# Minibinder variants against a DUF3253 domain-containing protein

The target is a DUF3253 domain-containing protein from Acidobacteriaceae.

Target sequence: MKREESTIRATILHLLKQRGEGKTICPSEVARAIAGDTRSDWEPWMEPIRNVAAGMADEGRLQITQRGHPVNAATAKGPIRLRLP

Starting minibinder: MQEELRKEIEKYAKEFERLRNQFKEYLKKNGVDPERFSSLFKLVSSLISFLKKKLKDSRKEVTEADLEELKNIMKMFLERYSKTEKRVKARQ

This is the structural model for those sequences.
Amino acid sequence: MKREESTIRATILHLLKQRGEGKTICPSEVARAIAGDTRSDWEPWMEPIRNVAAGMADEGRLQITQRGHPVNAATAKGPIRLRLP
Amino acid sequence: MQEELRKEIEKYAKEFERLRNQFKEYLKKNGVDPERFSSLFKLVSSLISFLKKKLKDSRKEVTEADLEELKNIMKMFLERYSKTEKRVKARQ
Repeated sequence: MKREESTIRATILHLLKQRGEGKTICPSEVARAIAGDTRSDWEPWMEPIRNVAAGMADEGRLQITQRGHPVNAATAKGPIRLRLP
Repeated sequence: MQEELRKEIEKYAKEFERLRNQFKEYLKKNGVDPERFSSLFKLVSSLISFLKKKLKDSRKEVTEADLEELKNIMKMFLERYSKTEKRVKARQ
């Protein structure tokens, strides 16, 4: 497992725990927490975060949603949200 | 087993709190806008606060996952600190 993946996993899980069950976070919140709040620093993290989140969803560790409904991250169009299962 | 794990989490959380304060001082001394790291500082502070609350409540259990999360986020923080030091040094 790459170092970046474990960092992304830990950040996702902590942010979701702090937000609470039934609540969601977006990938940009994860990116900003990891890389800083300057757009050029956090924007490159968006794709890695989406990929890690998709893997976590495949493992049953989280749900990826759009407008409150579970979706497949690989085929979903537009903004996604992350939620505890 | 809970006592040992609680002591280890407390040790790492104290070290992380020290590192957070150290990075804030570094930013101040080097004229780096702290707002660039507000999300990181919020994450770090929320994690430390969460773990401190768990440690104070004897009815709540700490887990190996709690420790692993703490270590991973602390490692991320140190990497960000190191990267920032390199950027500052490169501008001299």

All structures and outcomes described here come from computational predictions of the binding interface, not from measurements.

## Around target I34 and A35

The first mutant carries L40Q in binder helix 2, where the leucine only grazes target R32 and A33. It ranks better than the starting design and becomes the template, the best design so far, on which further mutants are built and against which they are judged. Q40 lies against target A33, I34 and G36 and hydrogen-bonds to the I34 backbone. Its amide probably satisfies a main-chain group that leucine cannot, although contacts also shift around binder E69 and R80.

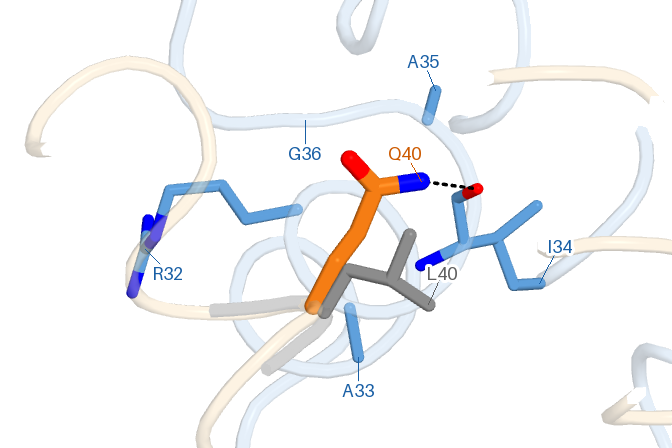
L40Q beside target R32 to G36, with the old side chain in gray, the new one in orange and target residues in blue. Each close-up shows one of several predicted models, with close polar atoms joined by dashes; some don't hold up in repeat predictions, and the text doesn't count them.

E79L and R80E are made together in helix 3. Binder E79 forms a salt bridge with target R3, while R80 forms one with target D41 and hydrogen-bonds to the A35 backbone. The mutant ranks worse. L79 has no lasting contact, E80 merely brushes target I34 and A35, and binder R36 and S38 lose hydrogen bonds. The broken charge pairs are a plausible cause, but the cost cannot be divided between the changes.

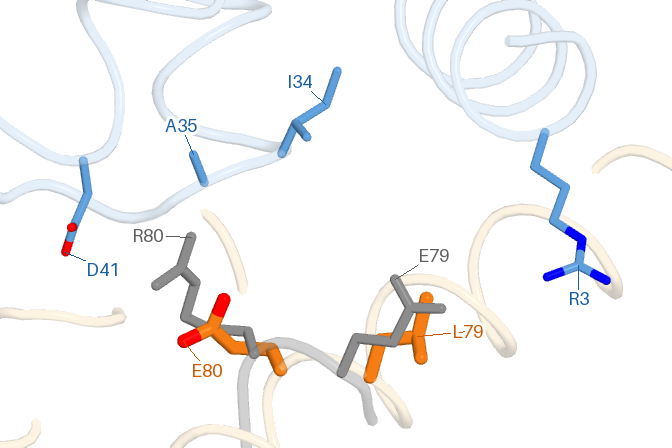
R80E and E79L with target R3, I34, A35 and D41.

## Target H14, S6, T7 and the acidic residues

F50L replaces a helix 2 ring that rests against target H14. The ranking is about the same, so the template keeps F50. Leucine only skims target H14 and K17, which suggests that the aromatic contact is dispensable, though a new salt bridge from binder K83 to target D41 may mask some loss.

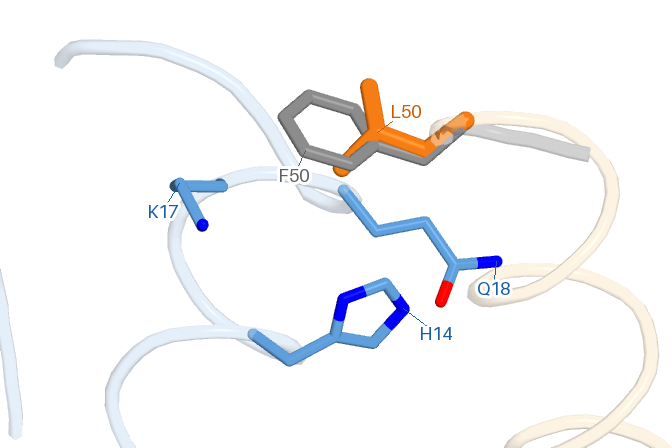
F50L near target H14, K17 and Q18.

N72A shortens a helix 3 residue in faint contact with target S6 and T7. This mutant ranks better and takes over as the template. A72 touches the same residues just as lightly, so the contacts do not explain the gain. One possibility is that alanine suits a helix better than asparagine does.

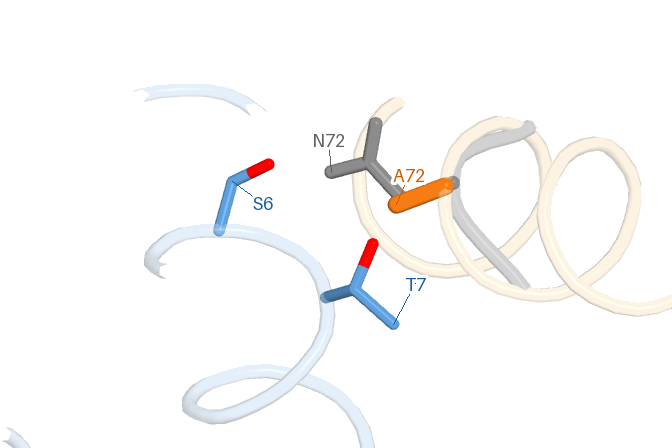
N72A opposite target S6 and T7.

Farther along helix 3, R87Y replaces an arginine that forms a salt bridge with target D41. The mutant ranks level with the template and is not kept. Y87 makes no persistent contact with the target. The salt bridge therefore seems to add little, as is common for charge pairs exposed to water.

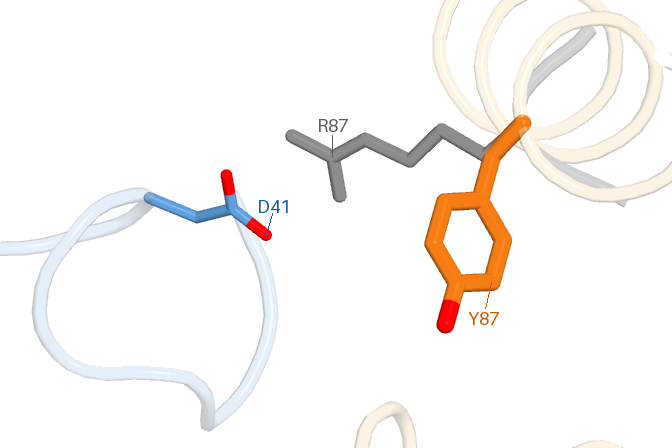
R87Y with target D41.

The next mutant combines R36H and L47R in helix 2. Binder R36 makes a main-chain hydrogen bond with the backbone of target D37, and L47 lies against target H14 with a backbone hydrogen bond as well. It ranks far worse. The prediction gives no reliable placement of the binder, so new contacts cannot be described. A long, charged side chain may fit poorly beside H14, or histidine may disturb the contact with D37; the pair does not separate these possibilities.

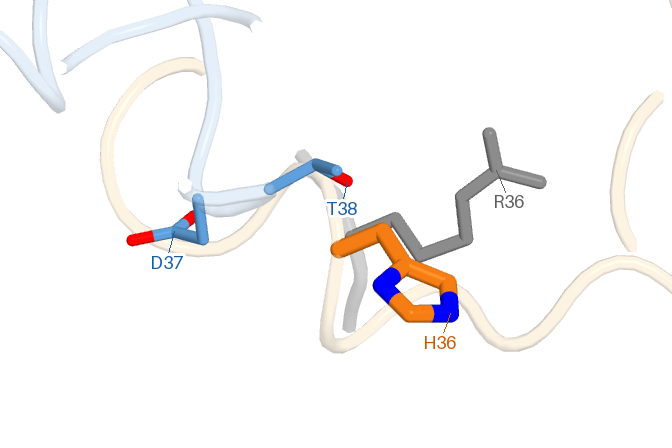
R36H near target D37 and T38.

## Binder helix 3 and the target's D37 loop

K75N and R80Q both remove positive charges from helix 3. Binder K75 sits against the like-charged target R3, and R80 in this template leans on target A35. The pair ranks better, and both changes enter the template. N75 has no sustained target contact, while Q80 hydrogen-bonds to the A35 backbone. Relief of repulsion and the new hydrogen bond could each contribute, but neither change is tested alone.

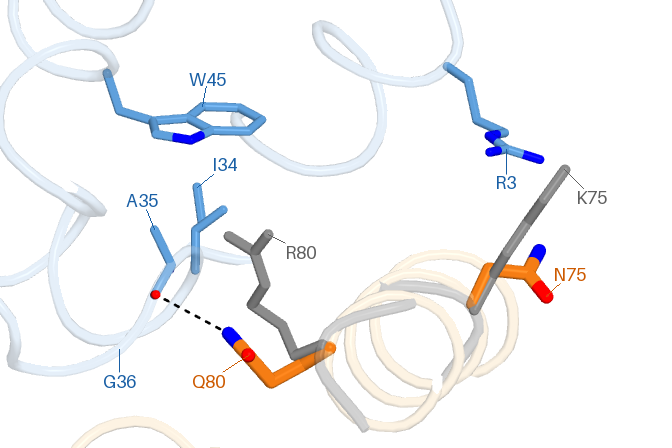
R80Q and K75N with target R3, I34, A35, G36 and W45.

A72L enlarges the binder alanine that lightly touches target S6, T7 and A10. The ranking holds steady, and A72 stays. L72 settles against target S6, while binder L43 loses contact with target L15. Since alanine and leucine fare alike, the earlier gain probably reflects the removal of asparagine more than small size; both replacements are nonpolar and favor helices.

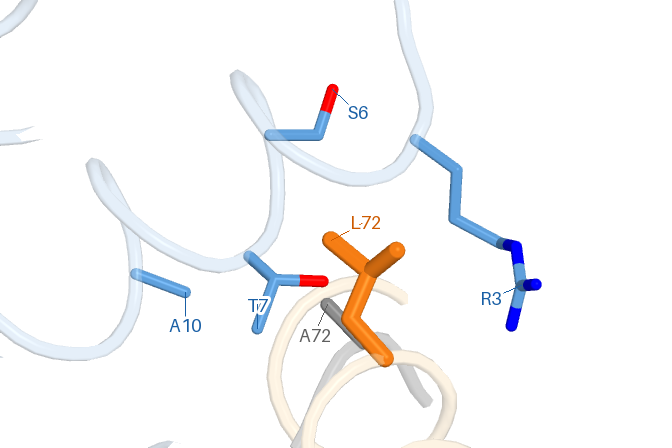
A72L facing target R3, S6, T7 and A10.

In helix 2, E35I replaces a glutamate that scarcely reaches target D37. The mutant ranks about the same and is set aside. I35 is equally marginal, so this position is probably too far from the target for its charge to matter much.

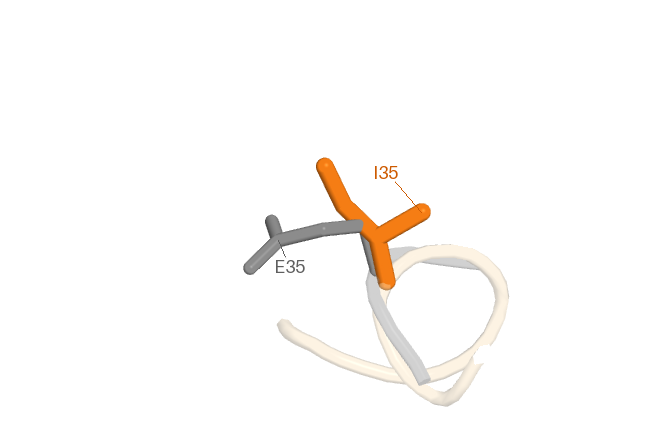
E35I, with no target residue close enough to be drawn.

R36K changes the neighboring binder residue, whose main chain hydrogen-bonds to the backbone of target D37. There is no appreciable change in rank, and the template retains arginine. K36 makes the same bond, which needs no side-chain atoms. Lysine also preserves the positive charge, so the mutant does not show whether that charge is needed.

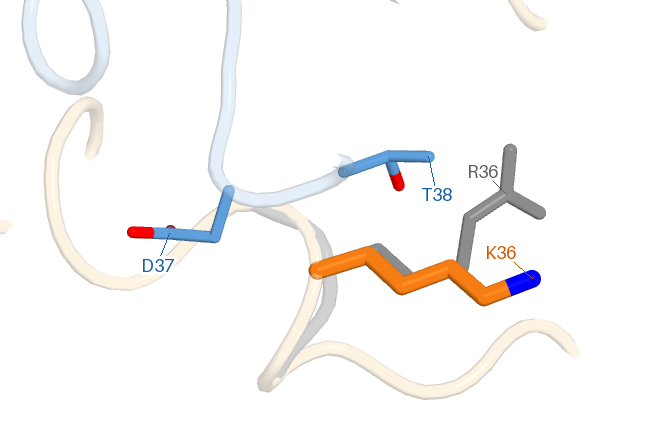
R36K beside target D37 and T38.

E69D shortens a helix 3 side chain that contacts target A10 and forms a salt bridge with target K17. It ranks on a par with the template, which keeps E69. D69 still meets A10 but no longer pairs with K17, suggesting that this salt bridge is also optional.

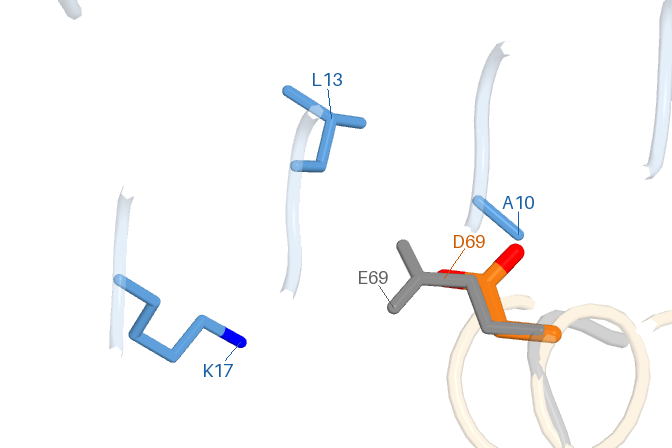
E69D with target A10, L13 and K17.

## The surface between target A10 and G36

Q40L restores the binder's original leucine, replacing a glutamine that fits against target I34 and G36 and hydrogen-bonds to the I34 backbone. The reversal ranks worse. L40 again makes only glancing contact with target R32 and A33, and binder L43 loses target T11. Binder S46 and E69 gain hydrogen bonds elsewhere, apparently without compensating. Glutamine thus outranks leucine in both backgrounds, supporting a role for its bond to the target backbone.

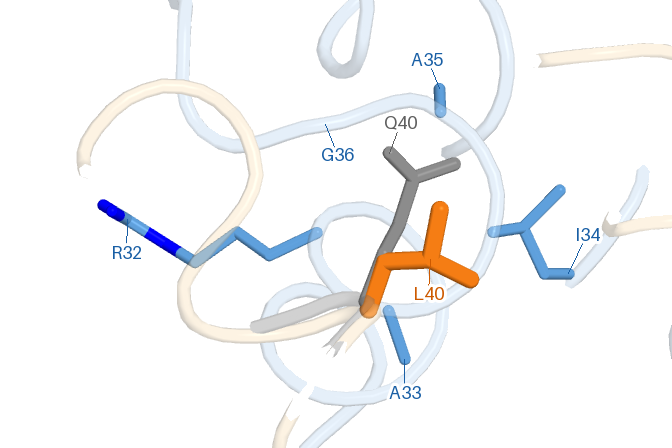
Q40L beside target R32, A33, I34, A35 and G36.

I73L exchanges the helix 3 isoleucine resting on target A10 for its isomer. The result is a worse ranking. L73 keeps A10 and also reaches target T11, so no lost contact accounts for the decline. Isoleucine branches closer to the main chain, and that shape may fit this spot more closely.

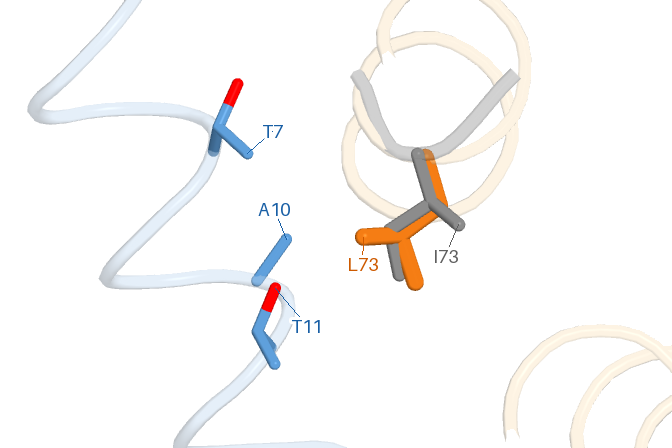
I73L against target T7, A10 and T11.

Q80W puts a large aromatic group in place of the binder glutamine that hydrogen-bonds to the backbone of target A35. This mutant ranks far worse. W80 presses against target I34 and bonds to its backbone instead, while binder Q40 loses its close fit with I34. The indole probably crowds the site that Q40 uses, so its own contacts come at a neighbor's expense.

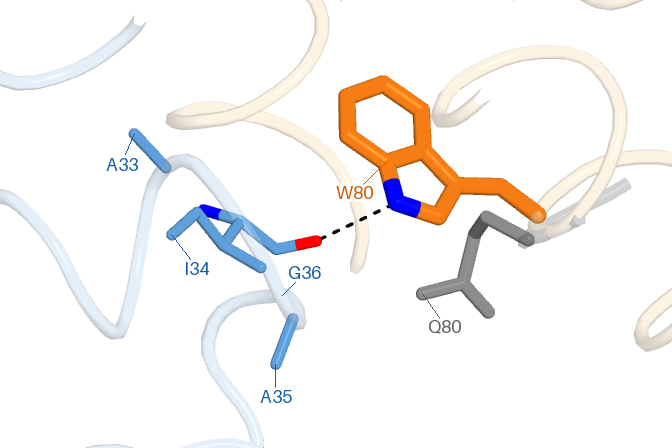
Q80W near target A33, I34, A35 and G36.

L43T alters a helix 2 leucine nestled among target T11, H14, L15 and A33. It ranks worse than the template. T43 retains only A33, and binder F50 also loses contact with target H14. Threonine is shorter and more polar, and it likely leaves this largely hydrophobic patch underfilled.

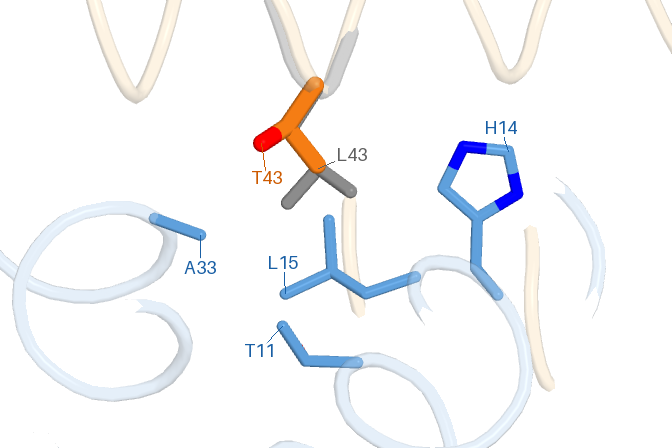
L43T with target T11, H14, L15 and A33.

## Target D37, D41 and H14

R36K is now paired with L47M. In the template, binder R36 bonds to target D37 through the main chain, and L47 lies against target H14 with a backbone hydrogen bond. The ranking is essentially unchanged, and neither change is kept. K36 and M47 reproduce these contacts. Because R36K alone is neutral, methionine appears to be an adequate nonpolar substitute at position 47.

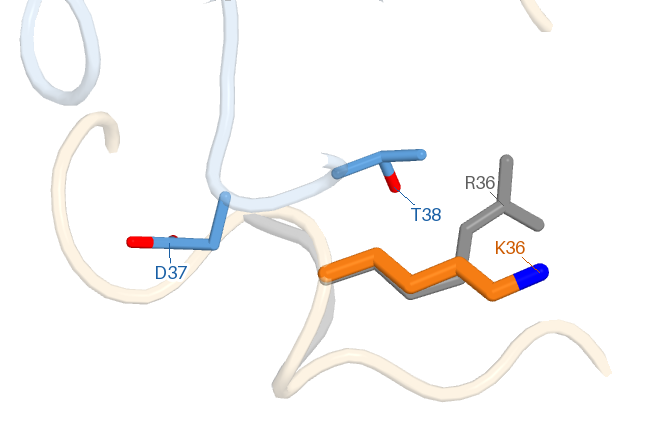
R36K with target D37 and T38.

R87N puts a short, neutral side chain in place of the binder arginine paired with target D41. The mutant ranks alongside the template, and R87 remains. N87 has no stable target contact. Together with R87Y, this suggests that little depends on this salt bridge.

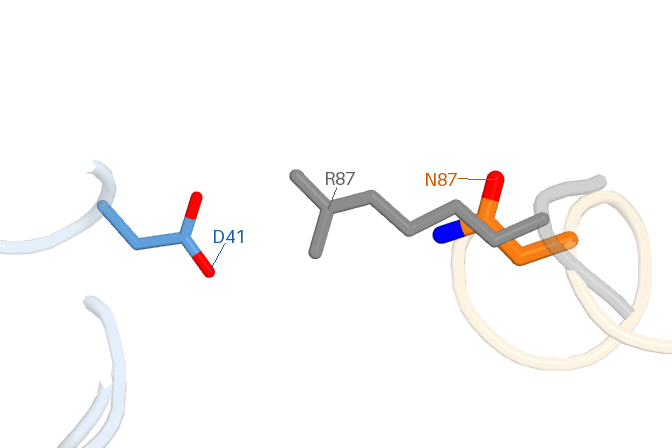
R87N near target D41.

S46Q is combined with R87Y. Binder S46, in helix 2, hydrogen-bonds to target H14, and R87 pairs with target D41. The combination ranks worse. Y87 again has no regular partner, while Q46 turns to target Q18, contacting it and forming a backbone hydrogen bond. Binder E69 and I73 gain contact with target H14, but L43 loses target T11 and H14, and L47 loses its hydrogen bond. R87Y alone is neutral in an earlier template, so S46Q is the likelier cause, perhaps because the longer side chain displaces helix 2.

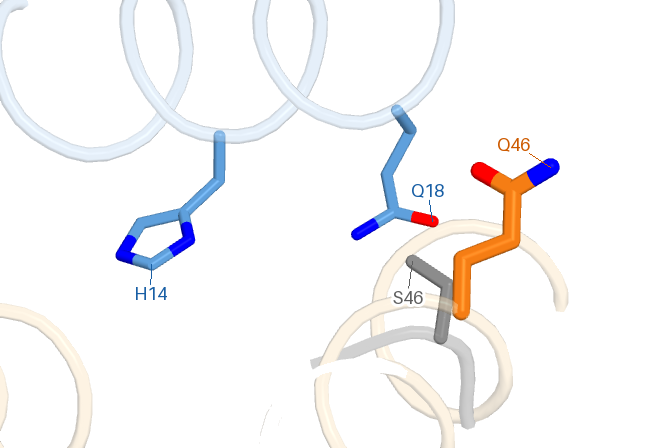
S46Q beside target H14 and Q18.

## The overall interface

The best design carries L40Q, N72A, K75N and R80Q. It ranks far better than the starting design, and its interface is predicted with confidence.

Best design: MQEELRKEIEKYAKEFERLRNQFKEYLKKNGVDPERFSSQFKLVSSLISFLKKKLKDSRKEVTEADLEELKAIMNMFLEQYSKTEKRVKARQ

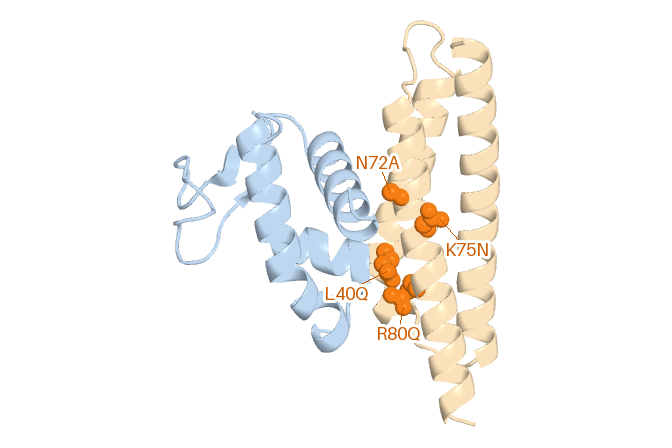
The whole final complex, with the target in pale blue, the binder in pale orange and the side chains that differ from the start as orange spheres.

The predictions favor a binder that combines close nonpolar packing with hydrogen bonds to the target's backbone. In helix 2, leucine at 43 fills the patch formed by target T11, H14, L15 and A33, and glutamine at 40 bonds to the I34 backbone. Target H14 is best met by a small polar residue at binder position 46 and leucine or methionine at 47. In helix 3, isoleucine is preferred at 73, against target A10, and alanine or leucine at 72. Glutamine at 80, reaching the target A35 backbone, is favored together with a neutral residue at 75, near target R3.

Binder position 36 accepts arginine or lysine beside target D37. Binder S38 and S39 also bond to D37, and M76 rests against target T7 and I34, but these positions are untested. Binder positions 35, 50, 69 and 87 tolerate the substitutions tried, so their contacts seem less important.

The predictions argue against leucine at binder positions 40 or 73, threonine at 43, tryptophan at 80 and probably glutamine at 46. They also disfavor E79L with R80E, and especially R36H with L47R. Added contacts appear to be of little value when they disturb the fit of binder Q40 and L43.